# Fitting a minibinder to the aromatic and acidic face of an SsgA protein

A phenylalanine sits in a loop of the target, with acidic side chains for neighbours. It marks one side of a binding site on an SsgA family sporulation and cell division regulator from Nonomuraea typhae, paired here with a 71-residue minibinder.

Target sequence: MREVTISQGLTMWTARHGDGGLHAWLHFDVDEPFEVELELLLDGSTFVSWVFDRSLLARGAEEPAGEGRVRIAPHVVPGFLLLELYLAGEGAEPIRCSASALVIADFVARTHVAAPLELAEGLAAVELEDFLVGLLGEGAA

Starting binder: MSFDFKLSPETAAQIRALSDDELADLVRAVARPWPSSGDGRSAKRYSAMKILSSGPRVSEIVDEVERELRQ

Co-folded model of the target and the binder:
């Protein structure tokens, strides 16, 4: 069986001073091809993560995108993306950081090689069929 | 075509036989947040809803349900 989990390390820079950036990782699982996970290491010991639509990485590279806890936009500095990452909590300030647009674009391209949109839509169709069979079996009579 | 096997003929026939009210209830069930969803769930549900909205009648019901759920 082919294991296809793609992980890409990257540095995320914040406006806070004193550090060379934060270690982060993008993860993609072929079995969940609509989504990616961004994992961020805070203070050398605490991991936080966000799961969001894979398409957000591409859309955010072209124009501001995102409505949930992850928002991405082109940075004014060419070659970088601006990210706003919301932690759980009312009114909390997001983590505002930037990352290499090229590293993110390469990751996105690798996810599309491993799981093209057509394959992802095919998997969604299988899941929909299973769901509908359950619903129609319950309600059909 | 790449989606020649979208839904089985049996499931498609059952959907075509539903009343408008039954179809709306089914669309609402598909539109609800699926388990294990985070911020990434919307694209998968969108793909599923695209499959459901193959005909004009279903498309109109999908649009209505989606507006309803934005409230």
């Amino acid at each position: 069986m082919r294991e296809v989990t793609i992980s890409q390390g990257l540095t995320m820079w914040t406006a806070r001073h004193g550090d060379g950036g934060l270690h982060a990782w993008l993860h993609f699982d072929v079995d969940e091809p609509f989504e990616v996970e961004l994992e961020l290491l805070l203070d050398g010991s605490t991991f936080v993560s966000w799961v969001f639509d894979r398409s957000l990485l591409a859309r955010g590279a072209e124009e501001p995108a995102g409505e949930g806890r992850v928002r991405i936009a082109p940075h004014v500095v060419p070659g970088f993306l601006l990210l706003e990452l919301y932690l759980a909590g009312e009114g909390a300030e997001p983590i505002r950081c930037s990352a290499s647009a090229l590293v993110i674009a390469d990751f996105v391209a690798r996810t599309h090689v491993a799981a093209p949109l057509e394959l992802a839509e095919g998997l969604a169709a299988v899941e929909l069929e299973d769901f509908l069979v359950g619903l129609l079996g319950e309600g059909a009579a | 075509m790449s989606f020649d096997f979208k839904l089985s003929p049996e499931t498609a026939a059952q959907i075509r036989a539903l009343s408008d009210d039954e179809l709306a209830d089914l669309v609402r069930a598909v539109a609800r947040p699926w388990p294990s969803s985070g911020d990434g769930r919307s694209a998968k549900r969108y793909s599923a809803m695209k499959i459901l909205s193959s005909g004009p009648r279903v498309s109109e019901i999908v649009d209505e349900v989606e507006r309803e759920l934005r409230q």

That phenylalanine is the target's F34, and its acidic neighbours are E32 and D53. The site continues along a helical stretch of the target, where hydrophobic L128, F131, L132, L135 and L136 lie beside E121, E127 and E129.

Every structure and binding outcome here is computed, with no measurement behind it. Each candidate makes replacements in the parent sequence, meaning the best binder so far, and is compared with it.

## 1. Positions 3, 29, 44 and 50

What follows from F to M at position 3, A to L at 29, K to Q at 44 and K to Y at 50?

Prediction: The candidate ranks lower. It has no reliable pose, so its contacts are unknown. The parent's K44 forms salt bridges with target E32 and E127, and its K50 with target E121, making lost positive charge a plausible cause.

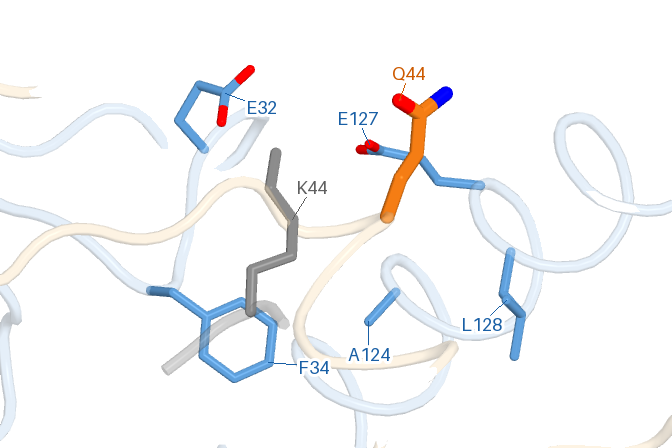
K to Q at position 44, overlaid on the parent's pose near target E32, F34 and E127, with the old side chain gray, the new one orange and target residues blue. The close-ups each come from a single predicted structure, whose polar contacts are dashed; the discussion ignores those that don't recur across predictions.

## 2. Positions 8, 26, 43 and 44

How about S to D at position 8, L to F at 26, A to V at 43 and K to I at 44?

Prediction: Predicted affinity is far lower. The binder's placement becomes uncertain. All four original residues touch the target, including S8, which hydrogen-bonds to target E129, and L26, which rests against target L132 and L136. Any of these replacements could contribute.

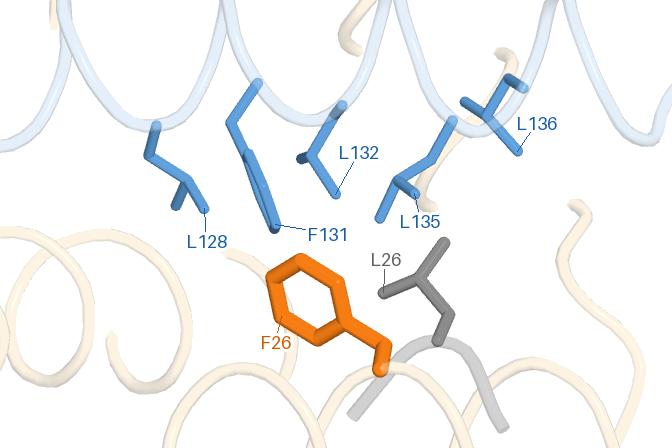
L to F at position 26, overlaid near target L132 and L136.

## 3. Positions 2, 18, 39 and 41

What comes of S to A at position 2, L to M at 18, D to E at 39 and R to M at 41?

Prediction: This is expected to be a weaker binder. In the parent, L18 meets target L136 and D39 pairs with target R69. Glutamate keeps that negative charge on a longer arm, but without a dependable pose the cause stays open.

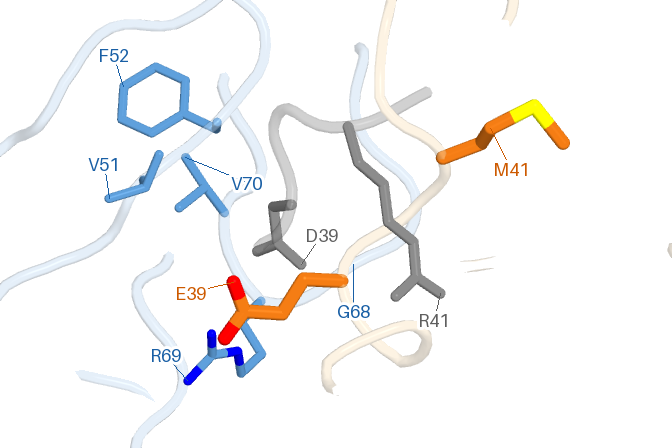
D to E at position 39 and R to M at 41, overlaid near target F52 and R69.

## 4. Positions 12, 16, 51 and 58

What happens with A to S at position 12, R to E at 16, I to P at 51 and V to A at 58?

Prediction: The set is computed to be strongly unfavorable. No convincing complex emerges. Of the original residues, only I51 steadily touches the target, at A125 and L128. Proline lacks a backbone hydrogen-bond donor and may distort the binder's third helix.

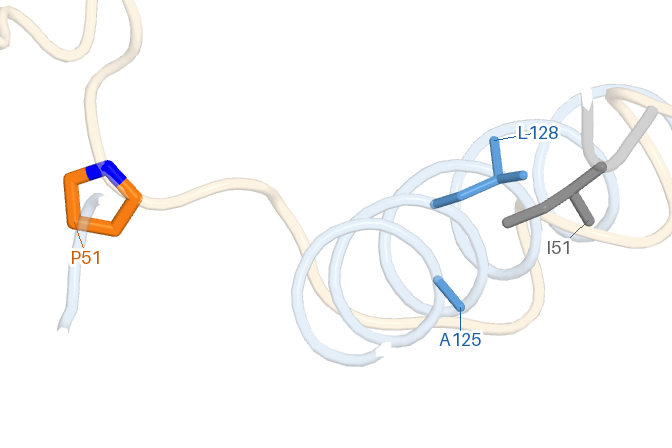
I to P at position 51, overlaid near target A125 and L128.

## 5. Positions 3, 39, 41 and 44

How does the binder take F to W at position 3, D to H at 39, R to H at 41 and K to E at 44?

Prediction: It underperforms in silico. The pose is unresolved, but a glutamate in place of K44 would probably repel target E32 and E127. The binder also gives up the aspartate that pairs with target R69.

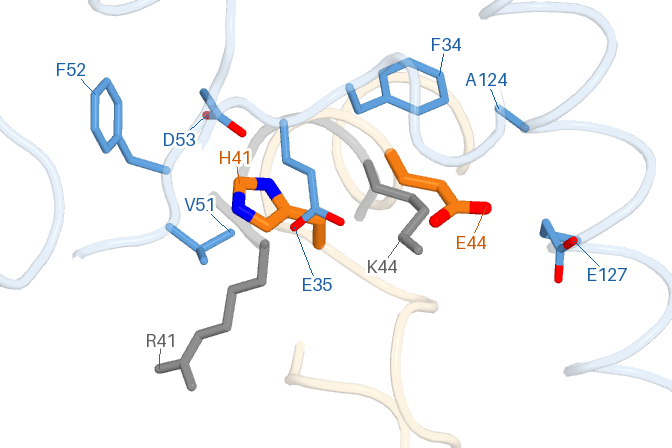
K to E at position 44 and R to H at 41, with target F34, D53 and E127.

## 6. Position 44

What does K to W at position 44 do alone?

Prediction: Predicted affinity is lower. No trustworthy pose results. Lysine lays its hydrocarbon stem against target F34 while its charged tip pairs with E32 and E127. Tryptophan offers ample packing surface but no charge, suggesting that the salt bridges matter.

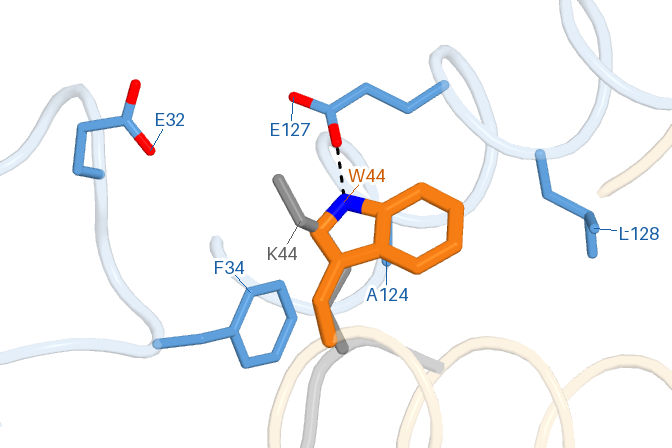
K to W at position 44, with target E32, F34 and E127.

## 7. Positions 26, 29, 41 and 50

What about L to F at position 26, A to Q at 29, R to L at 41 and K to L at 50?

Prediction: The combination ranks lower. The parent's L26 and A29 cover the target's hydrophobic patch from F131 to L136, and its K50 pairs with target E121. Altered packing or lost charge might be responsible, but the new pose is too uncertain to tell.

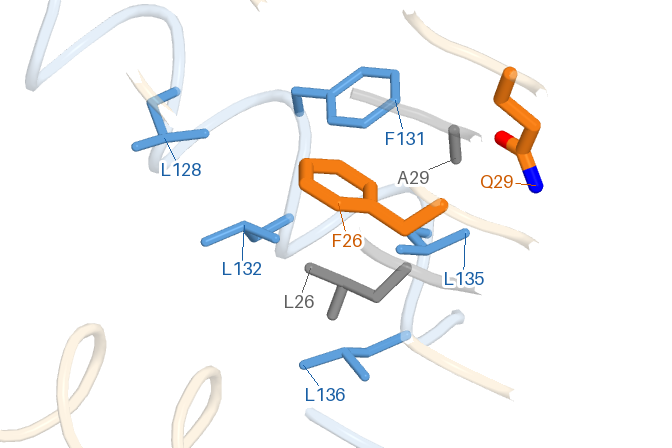
L to F at position 26 and A to Q at 29, with target F131, L132, L135 and L136.

## 8. Positions 14, 40, 44 and 47

Where do Q to R at position 14, G to S at 40, K to V at 44 and S to L at 47 lead?

Prediction: A weaker binder is expected. Its placement is unclear. The parent's K44 and S47 both lean on target F34, so two contacts with that ring change at once, and valine cannot supply lysine's salt bridges.

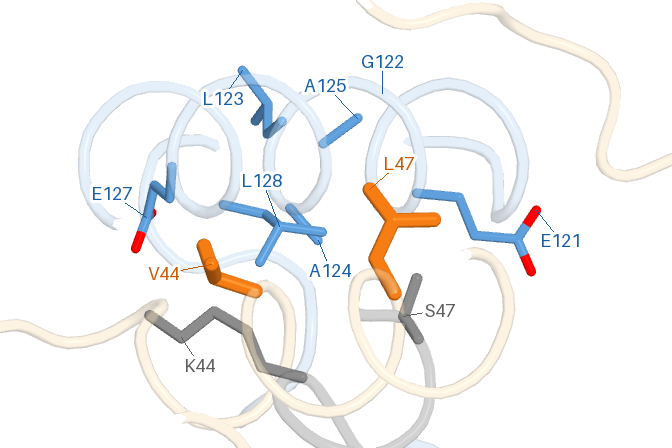
K to V at position 44 and S to L at 47, overlaid near target A124, E127 and L128.

## 9. Position 43

What is the effect of A to M at position 43?

Prediction: The replacement is computed to be unfavorable. The parent's alanine nestles against target F34 and D53, and its backbone hydrogen-bonds to D53. Such a close approach may suit a small side chain, though there is no reliable methionine pose to check.

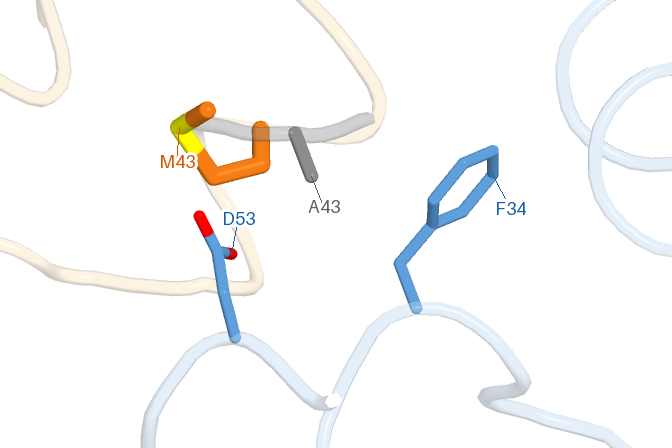
A to M at position 43, overlaid near target F34 and D53.

## 10. Position 33

What is the effect of P to K at position 33?

Prediction: Predicted affinity is far higher, and this becomes the parent sequence. Proline makes no lasting target contact, whereas lysine lies against target F131. The gain may come from that packing, from freeing the binder's second helix of proline's backbone constraint, or from both.

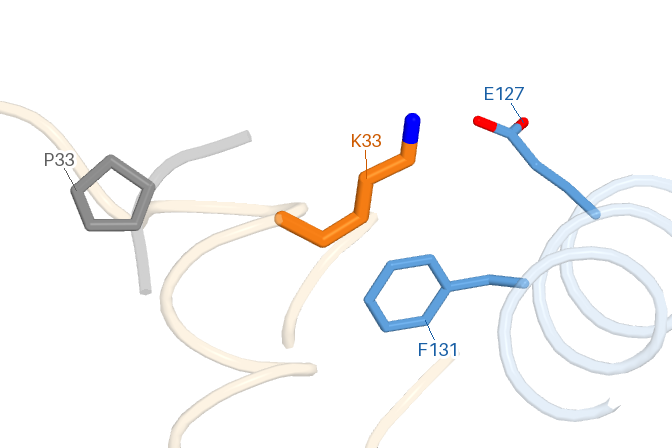
P to K at position 33, with the old binder overlaid on the new pose near target E127 and F131.

## 11. Positions 3, 7, 8 and 44

With K33 carried forward, what follows from F to N at position 3, L to T at 7, S to T at 8 and K to Y at 44?

Prediction: The candidate ranks far lower. In a shifted pose, binder Y44 touches target F34 and hydrogen-bonds to E127, but the salt bridges are gone. Position 7 loses its packing against target L128 and L132, and positions 8 and 11 lose their hydrogen bonds to target E129. Fresh contacts elsewhere apparently fail to compensate.

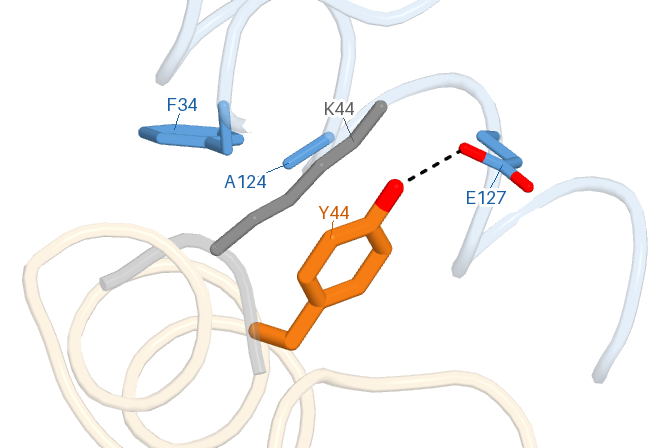
K to Y at position 44, overlaid near target F34, A124 and E127.

## 12. Positions 5, 33, 43 and 50

How do F to E at position 5, K to L at 33, A to M at 43 and K to Y at 50 fare?

Prediction: Together they underperform badly in silico. Binder L33 still meets target F131, and M43 keeps alanine's contacts. The visible losses are F5's packing against target E118, E121 and G122, and K50's salt bridge to target E121. That acidic patch plausibly repels the new glutamate.

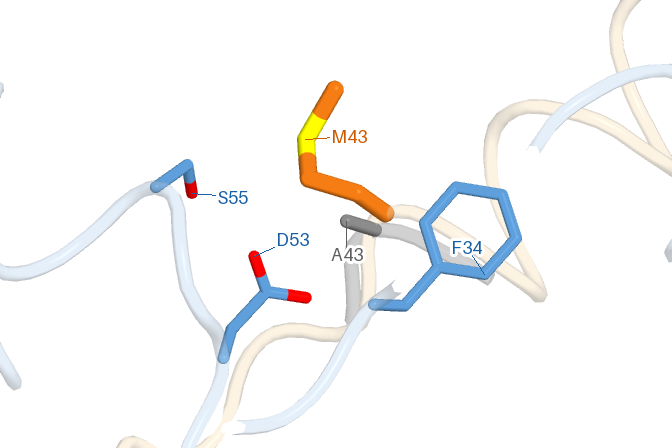
A to M at position 43, with target F34, D53 and S55.

## 13. Positions 15, 18, 41 and 43

What comes of I to K at position 15, L to V at 18, R to Y at 41 and A to V at 43?

Prediction: This is expected to be a much weaker binder. The current parent's R41 pairs with target E35 and rests on target V51 and F52, while tyrosine only grazes D53. Binder V43 lacks the backbone hydrogen bond to target D53, and binder S47 and K50 lose contacts too, so the cost may be shared.

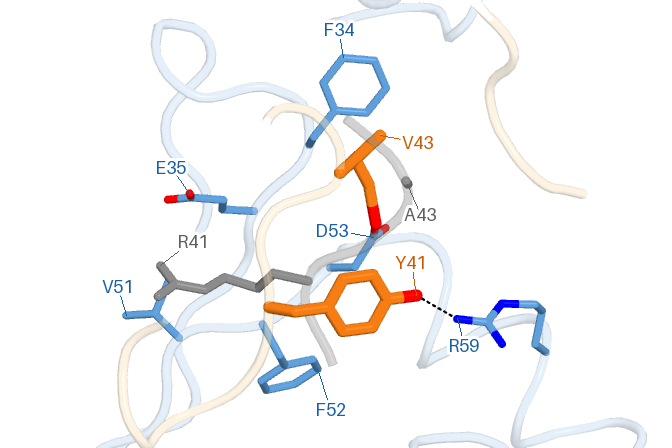
A to V at position 43 and R to Y at 41, with target F34, E35, F52 and D53.

## 14. Position 39

What does D to H at position 39 do alone?

Prediction: Predicted affinity is far lower. Histidine trades the salt bridge with target R69 for packing against target E35, V51 and F52, plus a hydrogen bond to that valine's backbone. The binder shifts, separating its L7, L26 and A29 from target L128, L136 and F131, respectively. Aspartate may therefore help position the whole binder.

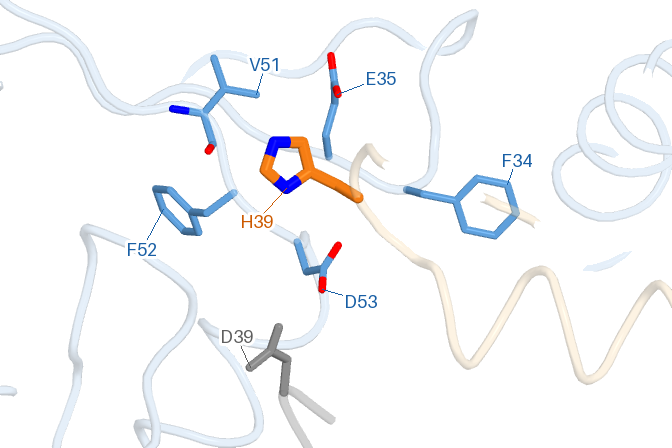
D to H at position 39, overlaid near target E35, V51 and F52.

## 15. Positions 3, 5, 7 and 14

How about F to M at position 3, F to Y at 5, L to I at 7 and Q to E at 14?

Prediction: The candidate probably ranks lower. Binder Y5 adds a hydrogen bond to the backbone of target E118, and positions 7 and 14 keep their packing partners. However, binder T11 stops packing against target E129, and K50 loses target E121. These mixed changes offer no clear explanation.

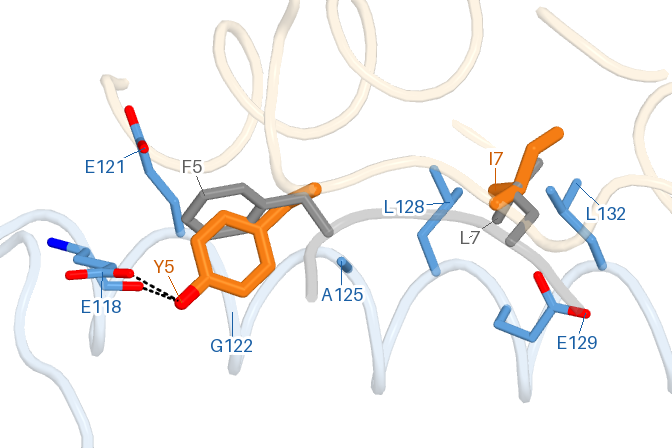
F to Y at position 5 and L to I at 7, with target E118, E121, L128 and L132.

## 16. Positions 10, 29, 34 and 51

What happens with E to A at position 10, A to Q at 29, W to F at 34 and I to V at 51?

Prediction: The candidate outperforms its parent in silico, and all four replacements enter the parent sequence. Binder Q29 reaches target L135 as well as F131. The smaller side chains at 34 and 51 stay on target L128 while releasing F131 and A124, respectively, and position 10 remains off the interface.

Binder K33 gains a salt bridge to target E127, perhaps because its smaller neighbour leaves room, while L26 loses target L136 and K50 loses target E121. No single replacement can claim the gain.

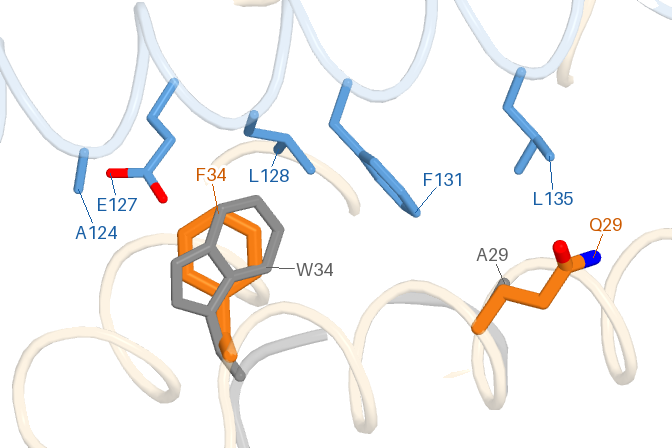
W to F at position 34 and A to Q at 29, with target E127, L128, F131 and L135.

## 17. Positions 33, 44, 47 and 48

Where do K to D at position 33, K to T at 44, S to P at 47 and A to I at 48 lead?

Prediction: The set is computed to be highly unfavorable. Every new side chain touches the target, but the salt bridges to target E32 and E127 vanish. The pose moves, and binder F34 leaves target E127 and L128. Lost charge pairing is a likely cause, possibly compounded by proline inside the third helix.

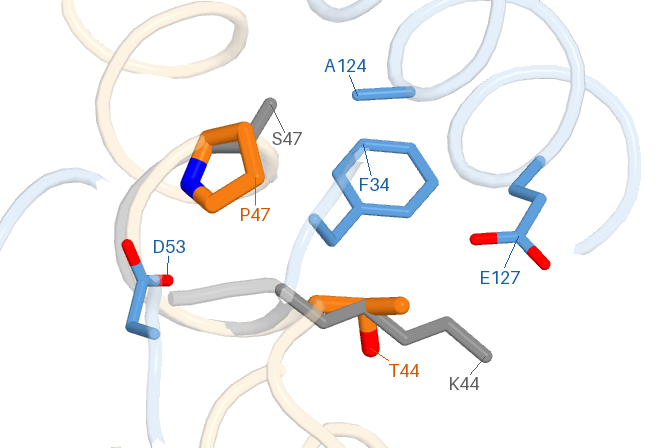
K to T at position 44 and S to P at 47, overlaid near target F34, A124 and E127.

## 18. Positions 3, 34, 39 and 48

What about F to S at position 3, F to I at 34, D to E at 39 and A to K at 48?

Prediction: It ranks far lower. The candidate cannot be placed with confidence. In this parent, D39 pairs with target R59 and makes backbone hydrogen bonds with target E67 and G68, an arrangement a longer side chain might upset. The binder also loses rings that rest on target E118, E127 and L128.

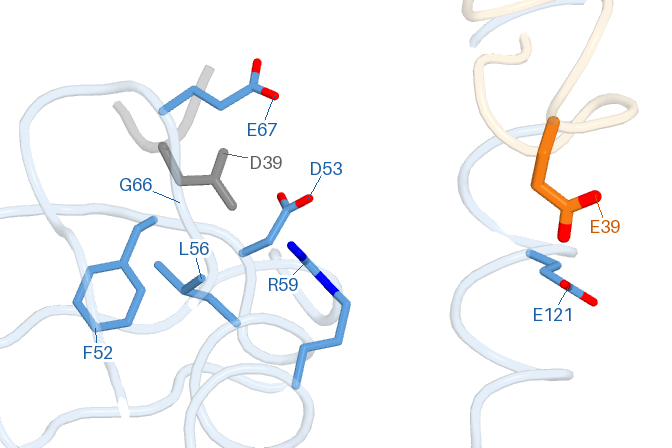
D to E at position 39, overlaid near target D53, L56, R59 and E67.

## The resulting design

Candidate 16 is the overall best, with predicted affinity far above the start. It carries P to K at position 33, plus E to A at 10, A to Q at 29, W to F at 34 and I to V at 51.

Final binder: MSFDFKLSPATAAQIRALSDDELADLVRQVARKFPSSGDGRSAKRYSAMKVLSSGPRVSEIVDEVERELRQ

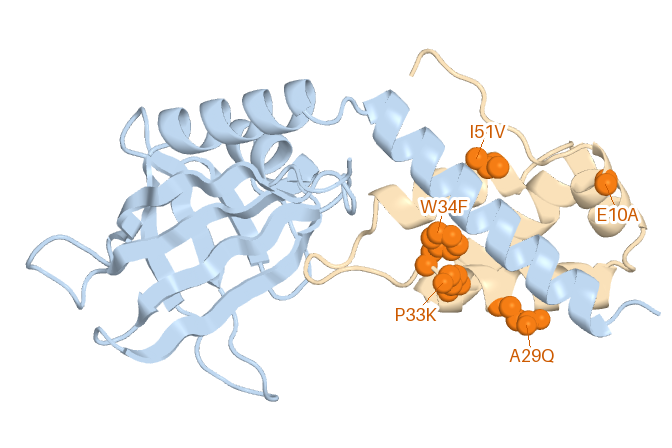
The whole final complex, with the target pale blue, the binder pale orange and side chains that differ from the start as orange spheres.

## What this target wants

The predictions favor hydrophobic cover along the target's helical stretch. Binder F5, L7, L26, V30, F34 and V51 supply it, helped by Q14 and Q29, while S8 and T11 hydrogen-bond to target E129.

They also favor lysine where an aromatic ring lies beside an acid. Binder K33 spans target F131 and E127, and binder K44 spans target F34, E32 and E127. Small side chains at binder positions 43 and 47 complete the packing around target F34. Aspartate is preferred at position 39, within reach of a target arginine. The salt bridge from binder K50 seems less important, since the best design does without it.

The predictions argue against removing the positive charge at 44, enlarging 43 or replacing D39. Proline in the third helix also looks risky, although it appears only alongside other replacements. New local contacts are a poor trade in these models when they cost a salt bridge and pull the binder away from the target's hydrophobic helix.